User: What chemical problem does this site on the colicin D immunity protein domain-containing protein from Pasteurellaceae pose for an antibody Fv?

Target: MTELLKLAIDFHNKKISVNEFQELYLDKWNGGTKGATQDEQNKEISIYYATECYNPNGIYLHNGEIDEVQLRKEIAEHLRELKLVD

Starting Fv: VH: EVQLVQSGAEVKKPGASVKVSCKASGYTFTDYMIYWVRQAPGQGLEWIGEIYINTDLTNFNEKFKSRATLTVDTSTSTAYLELSSLRSEDTAVYYCARNNRRFYWGQGTLVTVSS VL: DIQMTQSPSSLSASVGDRVTITCKASQNVRRLLAWFQQKPGKAPKGLIRSATTLLSGVPSRFSGSGSGTDFTLTISSLQPEDFATYYCQQRSIESLTFGQGTKVEIK

Predicted structure:
Amino acid sequence: MTELLKLAIDFHNKKISVNEFQELYLDKWNGGTKGATQDEQNKEISIYYATECYNPNGIYLHNGEIDEVQLRKEIAEHLRELKLVD
Amino acid sequence: EVQLVQSGAEVKKPGASVKVSCKASGYTFTDYMIYWVRQAPGQGLEWIGEIYINTDLTNFNEKFKSRATLTVDTSTSTAYLELSSLRSEDTAVYYCARNNRRFYWGQGTLVTVSS
Amino acid sequence: DIQMTQSPSSLSASVGDRVTITCKASQNVRRLLAWFQQKPGKAPKGLIRSATTLLSGVPSRFSGSGSGTDFTLTISSLQPEDFATYYCQQRSIESLTFGQGTKVEIK
Repeated sequence: MTELLKLAIDFHNKKISVNEFQELYLDKWNGGTKGATQDEQNKEISIYYATECYNPNGIYLHNGEIDEVQLRKEIAEHLRELKLVD
Repeated sequence: EVQLVQSGAEVKKPGASVKVSCKASGYTFTDYMIYWVRQAPGQGLEWIGEIYINTDLTNFNEKFKSRATLTVDTSTSTAYLELSSLRSEDTAVYYCARNNRRFYWGQGTLVTVSS
Repeated sequence: DIQMTQSPSSLSASVGDRVTITCKASQNVRRLLAWFQQKPGKAPKGLIRSATTLLSGVPSRFSGSGSGTDFTLTISSLQPEDFATYYCQQRSIESLTFGQGTKVEIK
């Protein structure tokens, strides 16, 4: 389990705020994580792109932008597929 | 300071291969993927492919998939693009870049394919 | 493949003009769109990521807007150093595609 997936699990478990998660994840991710399996890397990439689409100001939520509810749903699905959360 | 420094200009004949290097400094090389873009004279930018260094996963523009090879040497923090079966339309400036939050580009490598 | 179409292909403008360049994606790219500036003989330089986020060191006269399929780069008051070619770029997991470019020339 990678450091980025640990960060995503902490966000899923509400140990960090969505804005804190976005800043940390986008800052850390940019080329894969050492020791990641292919499935883990694919999910890290999917989480990165979903996190980049998060808009903290929901009143500007246009086509292709997502709010916190949608971001949590997408991240939870990715973590569940890796069997890291229920 | 992040830098990507590419190998020098190359002149090749049709049918040959070329290997362009991209040496990275100023950051942890294995933490970021490298992608390659080319630009023919007077034309726009064209993505060739990318390599995720820690996993060796690659992703290519279908146009180049059969002729392009992306590799890395982590001991020298260097990425390589090899393009085989060169044709005159492969004449271009080839760029390496580090993607996403910040965009860092190499200075470009002119590859000229002429008989 | 996702195709990116820029409009116009070229334009002539004067210093001080407001310049607007559009980029249209063939399918929804959410906000995974960047804008680049390129001067002759130079590598591209990043201006904007995530459709609207101005990169560090880029003058505030540059702004980006849009999401989904329709995106805009605006230069609020064109400066002499802004005469260049501008490219939009989309990023998906499986592809990276540039628009064909927009050349901004002095009038």

Model: The site combines helices bearing greasy and acidic side chains with glycine-containing loops that expose backbone. A binder must cover the nonpolar surface while satisfying the polar groups it buries. All structures and outcomes here are computed, not measured. Numbering is sequential along each chain.

User: What happens with heavy-chain T55P and light-chain R91Y?

Model: The predicted effect is strongly negative. Originally, T55 hydrogen-bonds to target Q41, and R91 to target Y49. Proline lacks threonine's hydroxyl, but the variant has no reliable modelled pose, so the cause is uncertain.

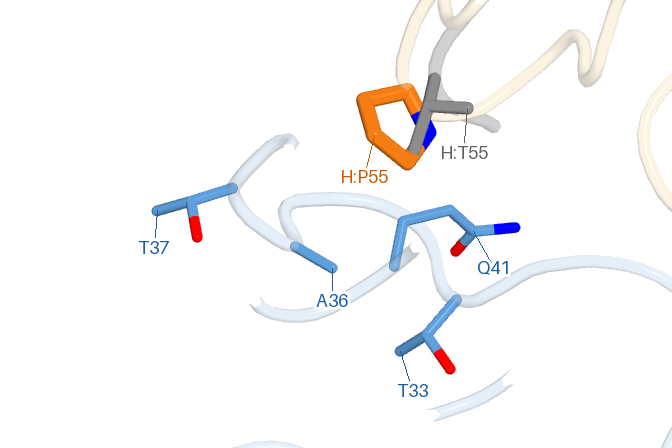
Heavy-chain T55P near target T37 and Q41, with the old side chain gray, the new orange and target residues blue. The close-ups each come from a single predicted structure, whose polar contacts are dashed; the description keeps to bonds found in a majority of the models.

User: And light-chain L32F/I93L?

Model: This pair has a large negative predicted effect. L32 lies against target Y49, E52 and C53, and I93 against target I45, S46 and Y49. Both replacements are nonpolar, so shape may matter, though no trustworthy complex emerges.

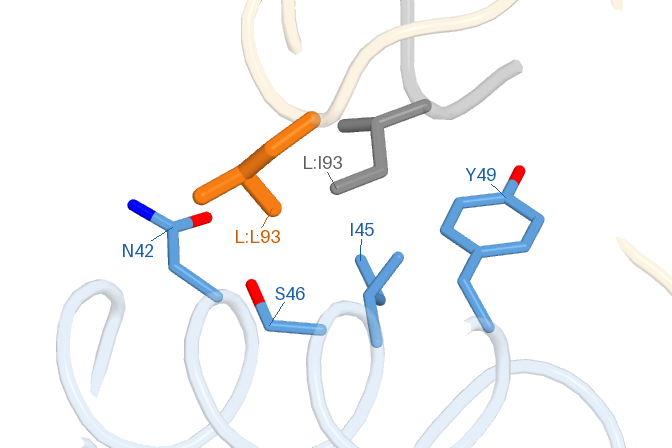
Light-chain I93L beside target I45, S46 and Y49.

User: What about heavy-chain Y32S/N54W?

Model: The predicted effect is strongly positive, making this the running best. S32 still touches target N30. N54 hydrogen-bonds to target G32's backbone, whereas W54 covers target K34, G35 and A36 and bonds to A36's backbone. Heavy-chain T30 and D31 also engage target K34. A broad ring plausibly suits this exposed loop, but the substitutions share the credit.

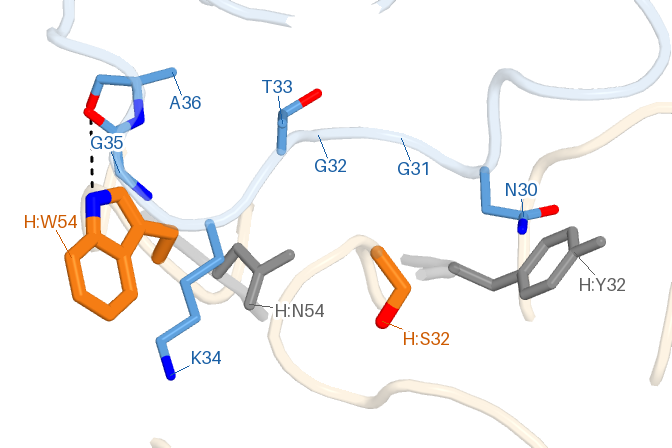
Heavy-chain N54W/Y32S along target N30 through A36.

User: On that background, heavy-chain L57T and light-chain L32P?

Model: Their predicted effect is positive, and both carry forward. L57 only grazes the target, while T57 hydrogen-bonds to target Q41. P32 keeps leucine's contacts with target Y49, E52 and C53. Light-chain R30 and R31 gain bonds to target backbone, although R30 loses its salt bridge to target E74. Proline may steady their loop.

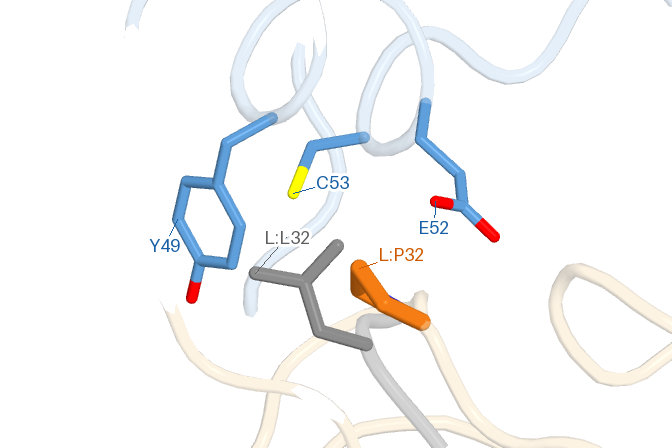
Light-chain L32P facing target Y49, E52 and C53.

User: How does heavy-chain S32L/Y52F fare?

Model: The prediction is strongly negative, with no dependable pose. In the running best, S32 touches target N30, and Y52 meets target G31, Q41 and I45. Either added bulk or a missing hydroxyl could be responsible.

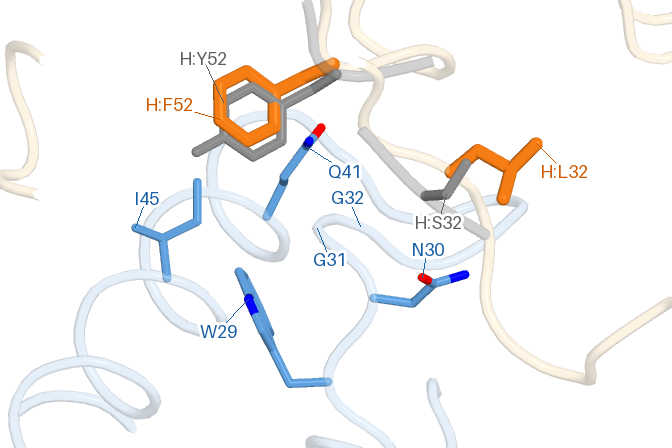
Heavy-chain Y52F/S32L near target N30, G31, Q41 and I45.

User: Heavy-chain M33L with light-chain P32L?

Model: A large negative effect is predicted. Both leucines preserve their predecessors' contacts, including heavy-chain 33's backbone bond to target N30. However, light-chain R30 gives up target Y49 and G64 and regains target E74, suggesting a subtly different seating.

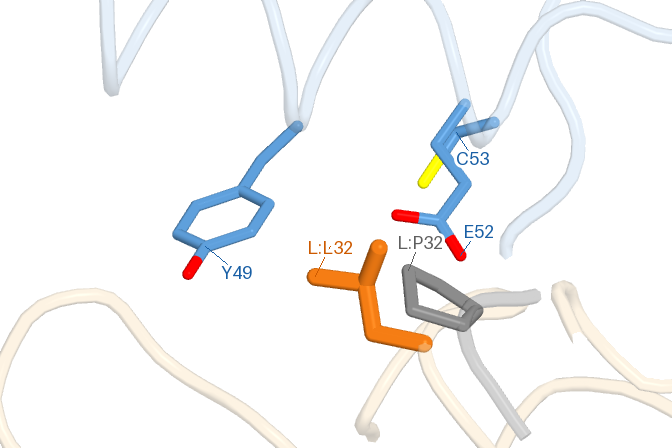
Light-chain P32L beside target Y49, E52 and C53.

User: Heavy-chain W54N with light-chain S92N?

Model: Here the predicted effect is strongly negative. N54 bonds to target T33's backbone but loses tryptophan's coverage of target T33 through A36. Light-chain 92 only brushes target Y49 either way, making the missing ring the likelier explanation.

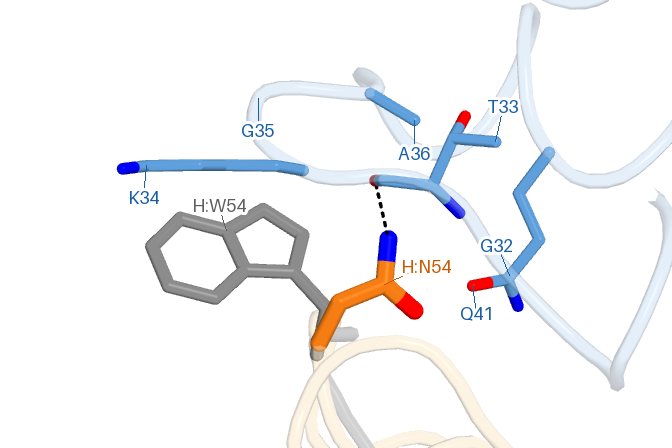
Heavy-chain W54N along target T33 through A36.

User: Heavy-chain S32Y with light-chain P32L?

Model: These reversions have a large negative predicted effect. Each keeps its direct contacts, yet heavy-chain T30 and D31 release target K34, and heavy-chain W54 loses its bond to target A36. Tyrosine's bulk may displace these neighbours, though the leucine could also contribute.

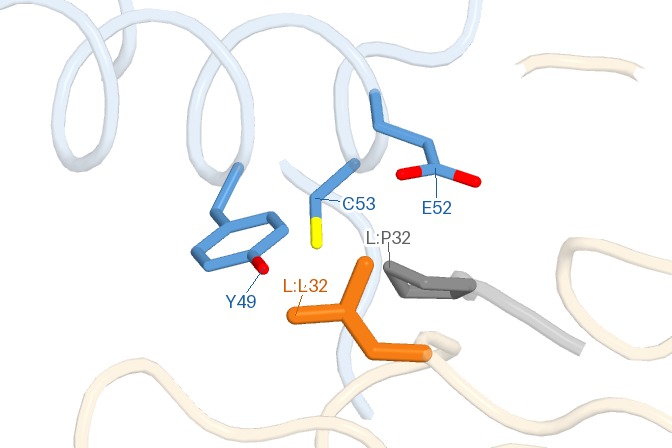
Light-chain P32L against target Y49, E52 and C53.

User: Heavy-chain Y27T with light-chain R30G?

Model: The predicted effect is negative and large. Heavy-chain 27 loses only a glancing contact with target N30. R30 rests against target Y49, C53 and G64 and bonds to G64's backbone, whereas glycine scarcely reaches this patch. Arginine's long stem and polar tip probably both matter.

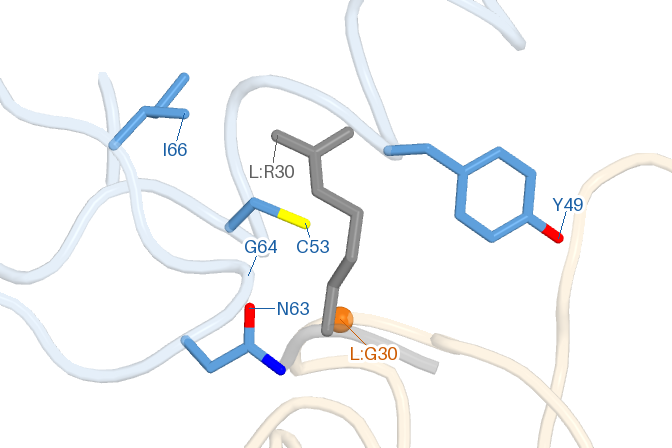
Light-chain R30G near target Y49, C53 and G64.

User: Heavy-chain R102V with light-chain V29I?

Model: The prediction is negative. R102 forms a salt bridge with target D27, while valine makes no lasting contact. Light-chain 29 remains marginal to target Y49, so the lost charge pairing is the likelier cause.

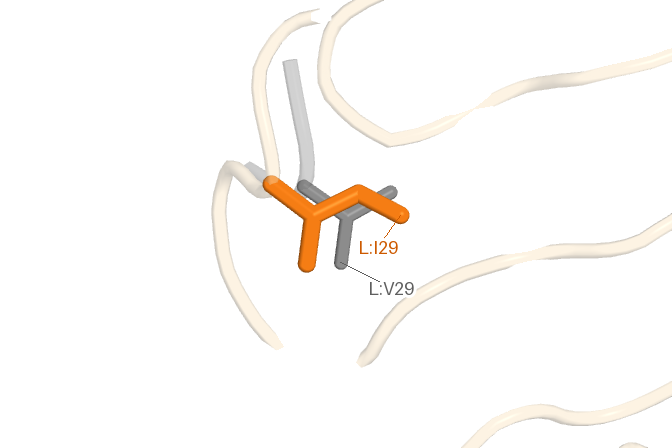
Light-chain V29I, with no target residue near enough to draw.

User: What does heavy-chain T57S/N100R do?

Model: It has a negative predicted effect. Serine preserves threonine's hydrogen bond to target Q41. N100 nestles against target N30 and bonds to it, but arginine merely skims target W29, suggesting that a short amide fits better.

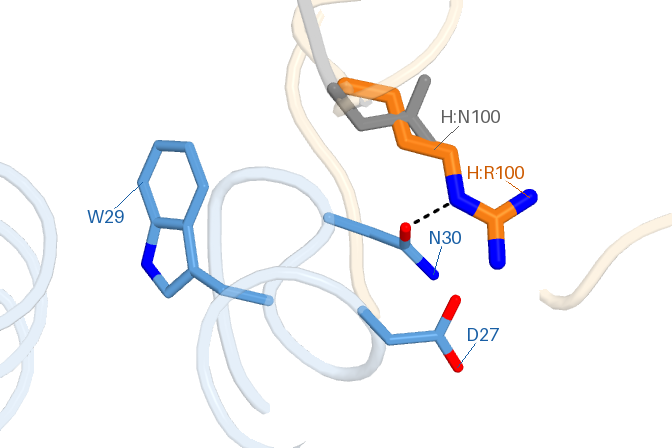
Heavy-chain N100R near target D27, W29 and N30.

User: And heavy-chain W54N/T57L?

Model: The effect is predicted to be strongly negative. This removes the ring covering target T33 through A36 and a hydroxyl bonding to target Q41. The resulting pose is too uncertain to interpret.

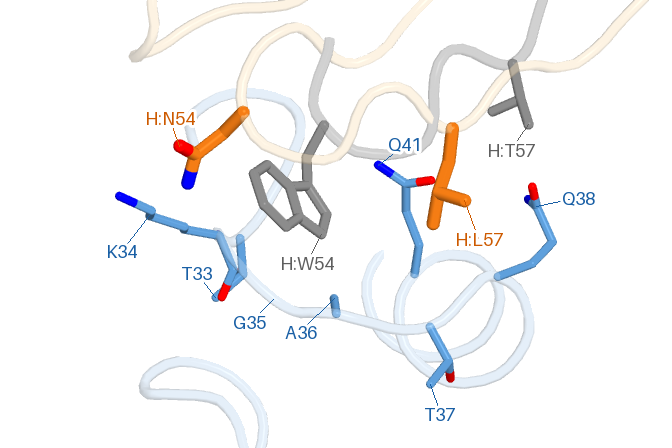
Heavy-chain W54N/T57L near target K34, A36 and Q41.

User: What about heavy-chain R98L/R101M?

Model: The predicted effect is positive, and this becomes the running best. L98 gives up arginine's hydrogen bond to target N30. M101 trades a salt bridge with target D27 for contact with target L26, Y48 and E52, while heavy-chain R102 adds a bond to D27's backbone. Flexible, nonpolar methionine plausibly suits that partly greasy patch, though neither substitution is tested alone.

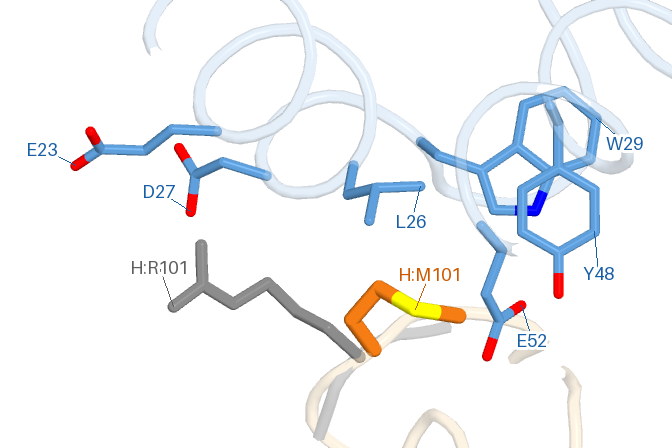
Heavy-chain R101M among target L26, D27, Y48 and E52.

User: From there, heavy-chain W54N with light-chain P32L?

Model: A strongly negative effect is predicted. N54 again exchanges broad loop coverage for a bond to target T33's backbone, and heavy-chain T30 loses target K34. Leucine retains proline's contacts, so the visible damage centres on the heavy-chain side.

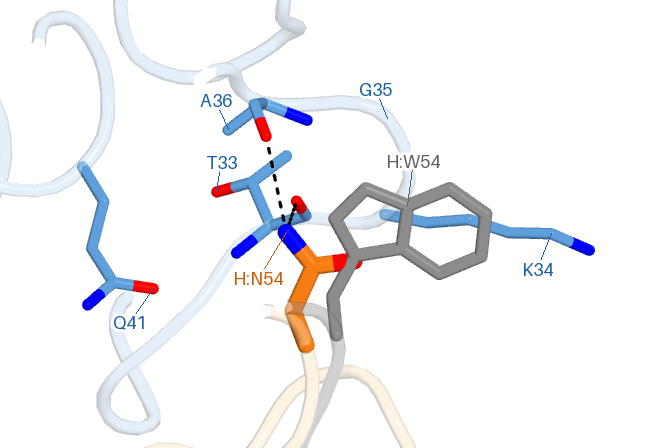
Heavy-chain W54N beside target T33 through A36.

User: Heavy-chain S32E/Y52S?

Model: The predicted effect is strongly negative, and no credible pose forms. Glutamate brings charge to the position beside target N30, and serine removes the ring against target G31, Q41 and I45. Either might disrupt the fit.

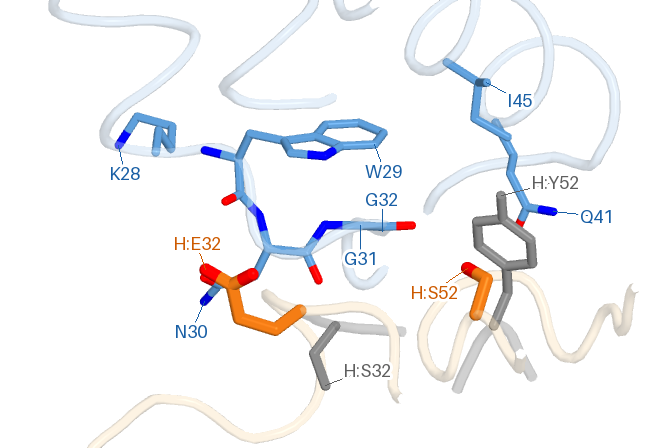
Heavy-chain Y52S/S32E, laid onto the earlier design's pose, near target N30, G31, Q41 and I45.

User: Heavy-chain S32V/T57R?

Model: This variant's predicted effect is negative. Valine still touches target N30. R57 exchanges threonine's bond to target Q41 for a bond to target N42 and contact with target I45. Meanwhile, heavy-chain T30 and W54 lose bonds to target backbone, so the larger side chains may unseat them.

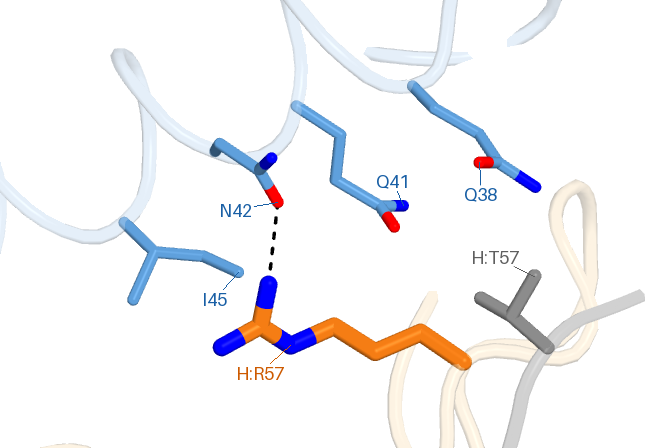
Heavy-chain T57R near target Q41, N42 and I45.

User: Which design is best overall?

Model: The one carrying heavy-chain Y32S/N54W/L57T/R98L/R101M and light-chain L32P. Its modelled interface is confident, and its predicted binding is far better than the starting design's.

Final Fv: VH: EVQLVQSGAEVKKPGASVKVSCKASGYTFTDSMIYWVRQAPGQGLEWIGEIYIWTDTTNFNEKFKSRATLTVDTSTSTAYLELSSLRSEDTAVYYCALNNMRFYWGQGTLVTVSS VL: DIQMTQSPSSLSASVGDRVTITCKASQNVRRPLAWFQQKPGKAPKGLIRSATTLLSGVPSRFSGSGSGTDFTLTISSLQPEDFATYYCQQRSIESLTFGQGTKVEIK

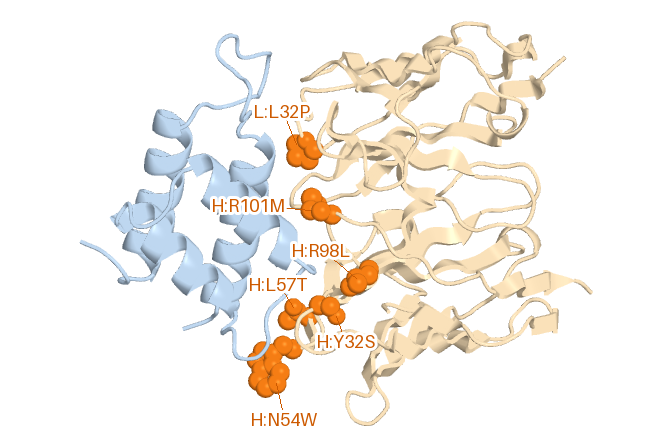
The final complex, with the target pale blue, the binder pale orange and side chains differing from the start as orange spheres.

User: So what does this target want from a binder?

Model: Paired substitutions leave individual contributions uncertain, but the predictions favor covering the target's loops and bonding to their backbone. On the heavy chain, that means tryptophan at 54 over target T33 through A36, small serine at 32 and asparagine at 100 beside target N30, and Y52 with hydroxyl-bearing residues at 55 and 57 around target Q41. Methionine at 101, alongside leucine at 98, suits target L26 and Y48, while arginine at 102 pairs with target D27.

On the light chain, the predictions favor proline at 32 against target Y49, E52 and C53, arginines at 30 and 31 reaching target backbone, and isoleucine at 93 against target I45 and Y49.

They disfavor variants that enlarge heavy-chain 32, replace heavy-chain Y52, W54 or N100, restore leucine at light-chain 32, or strip the arginine from light-chain 30 or heavy-chain 102.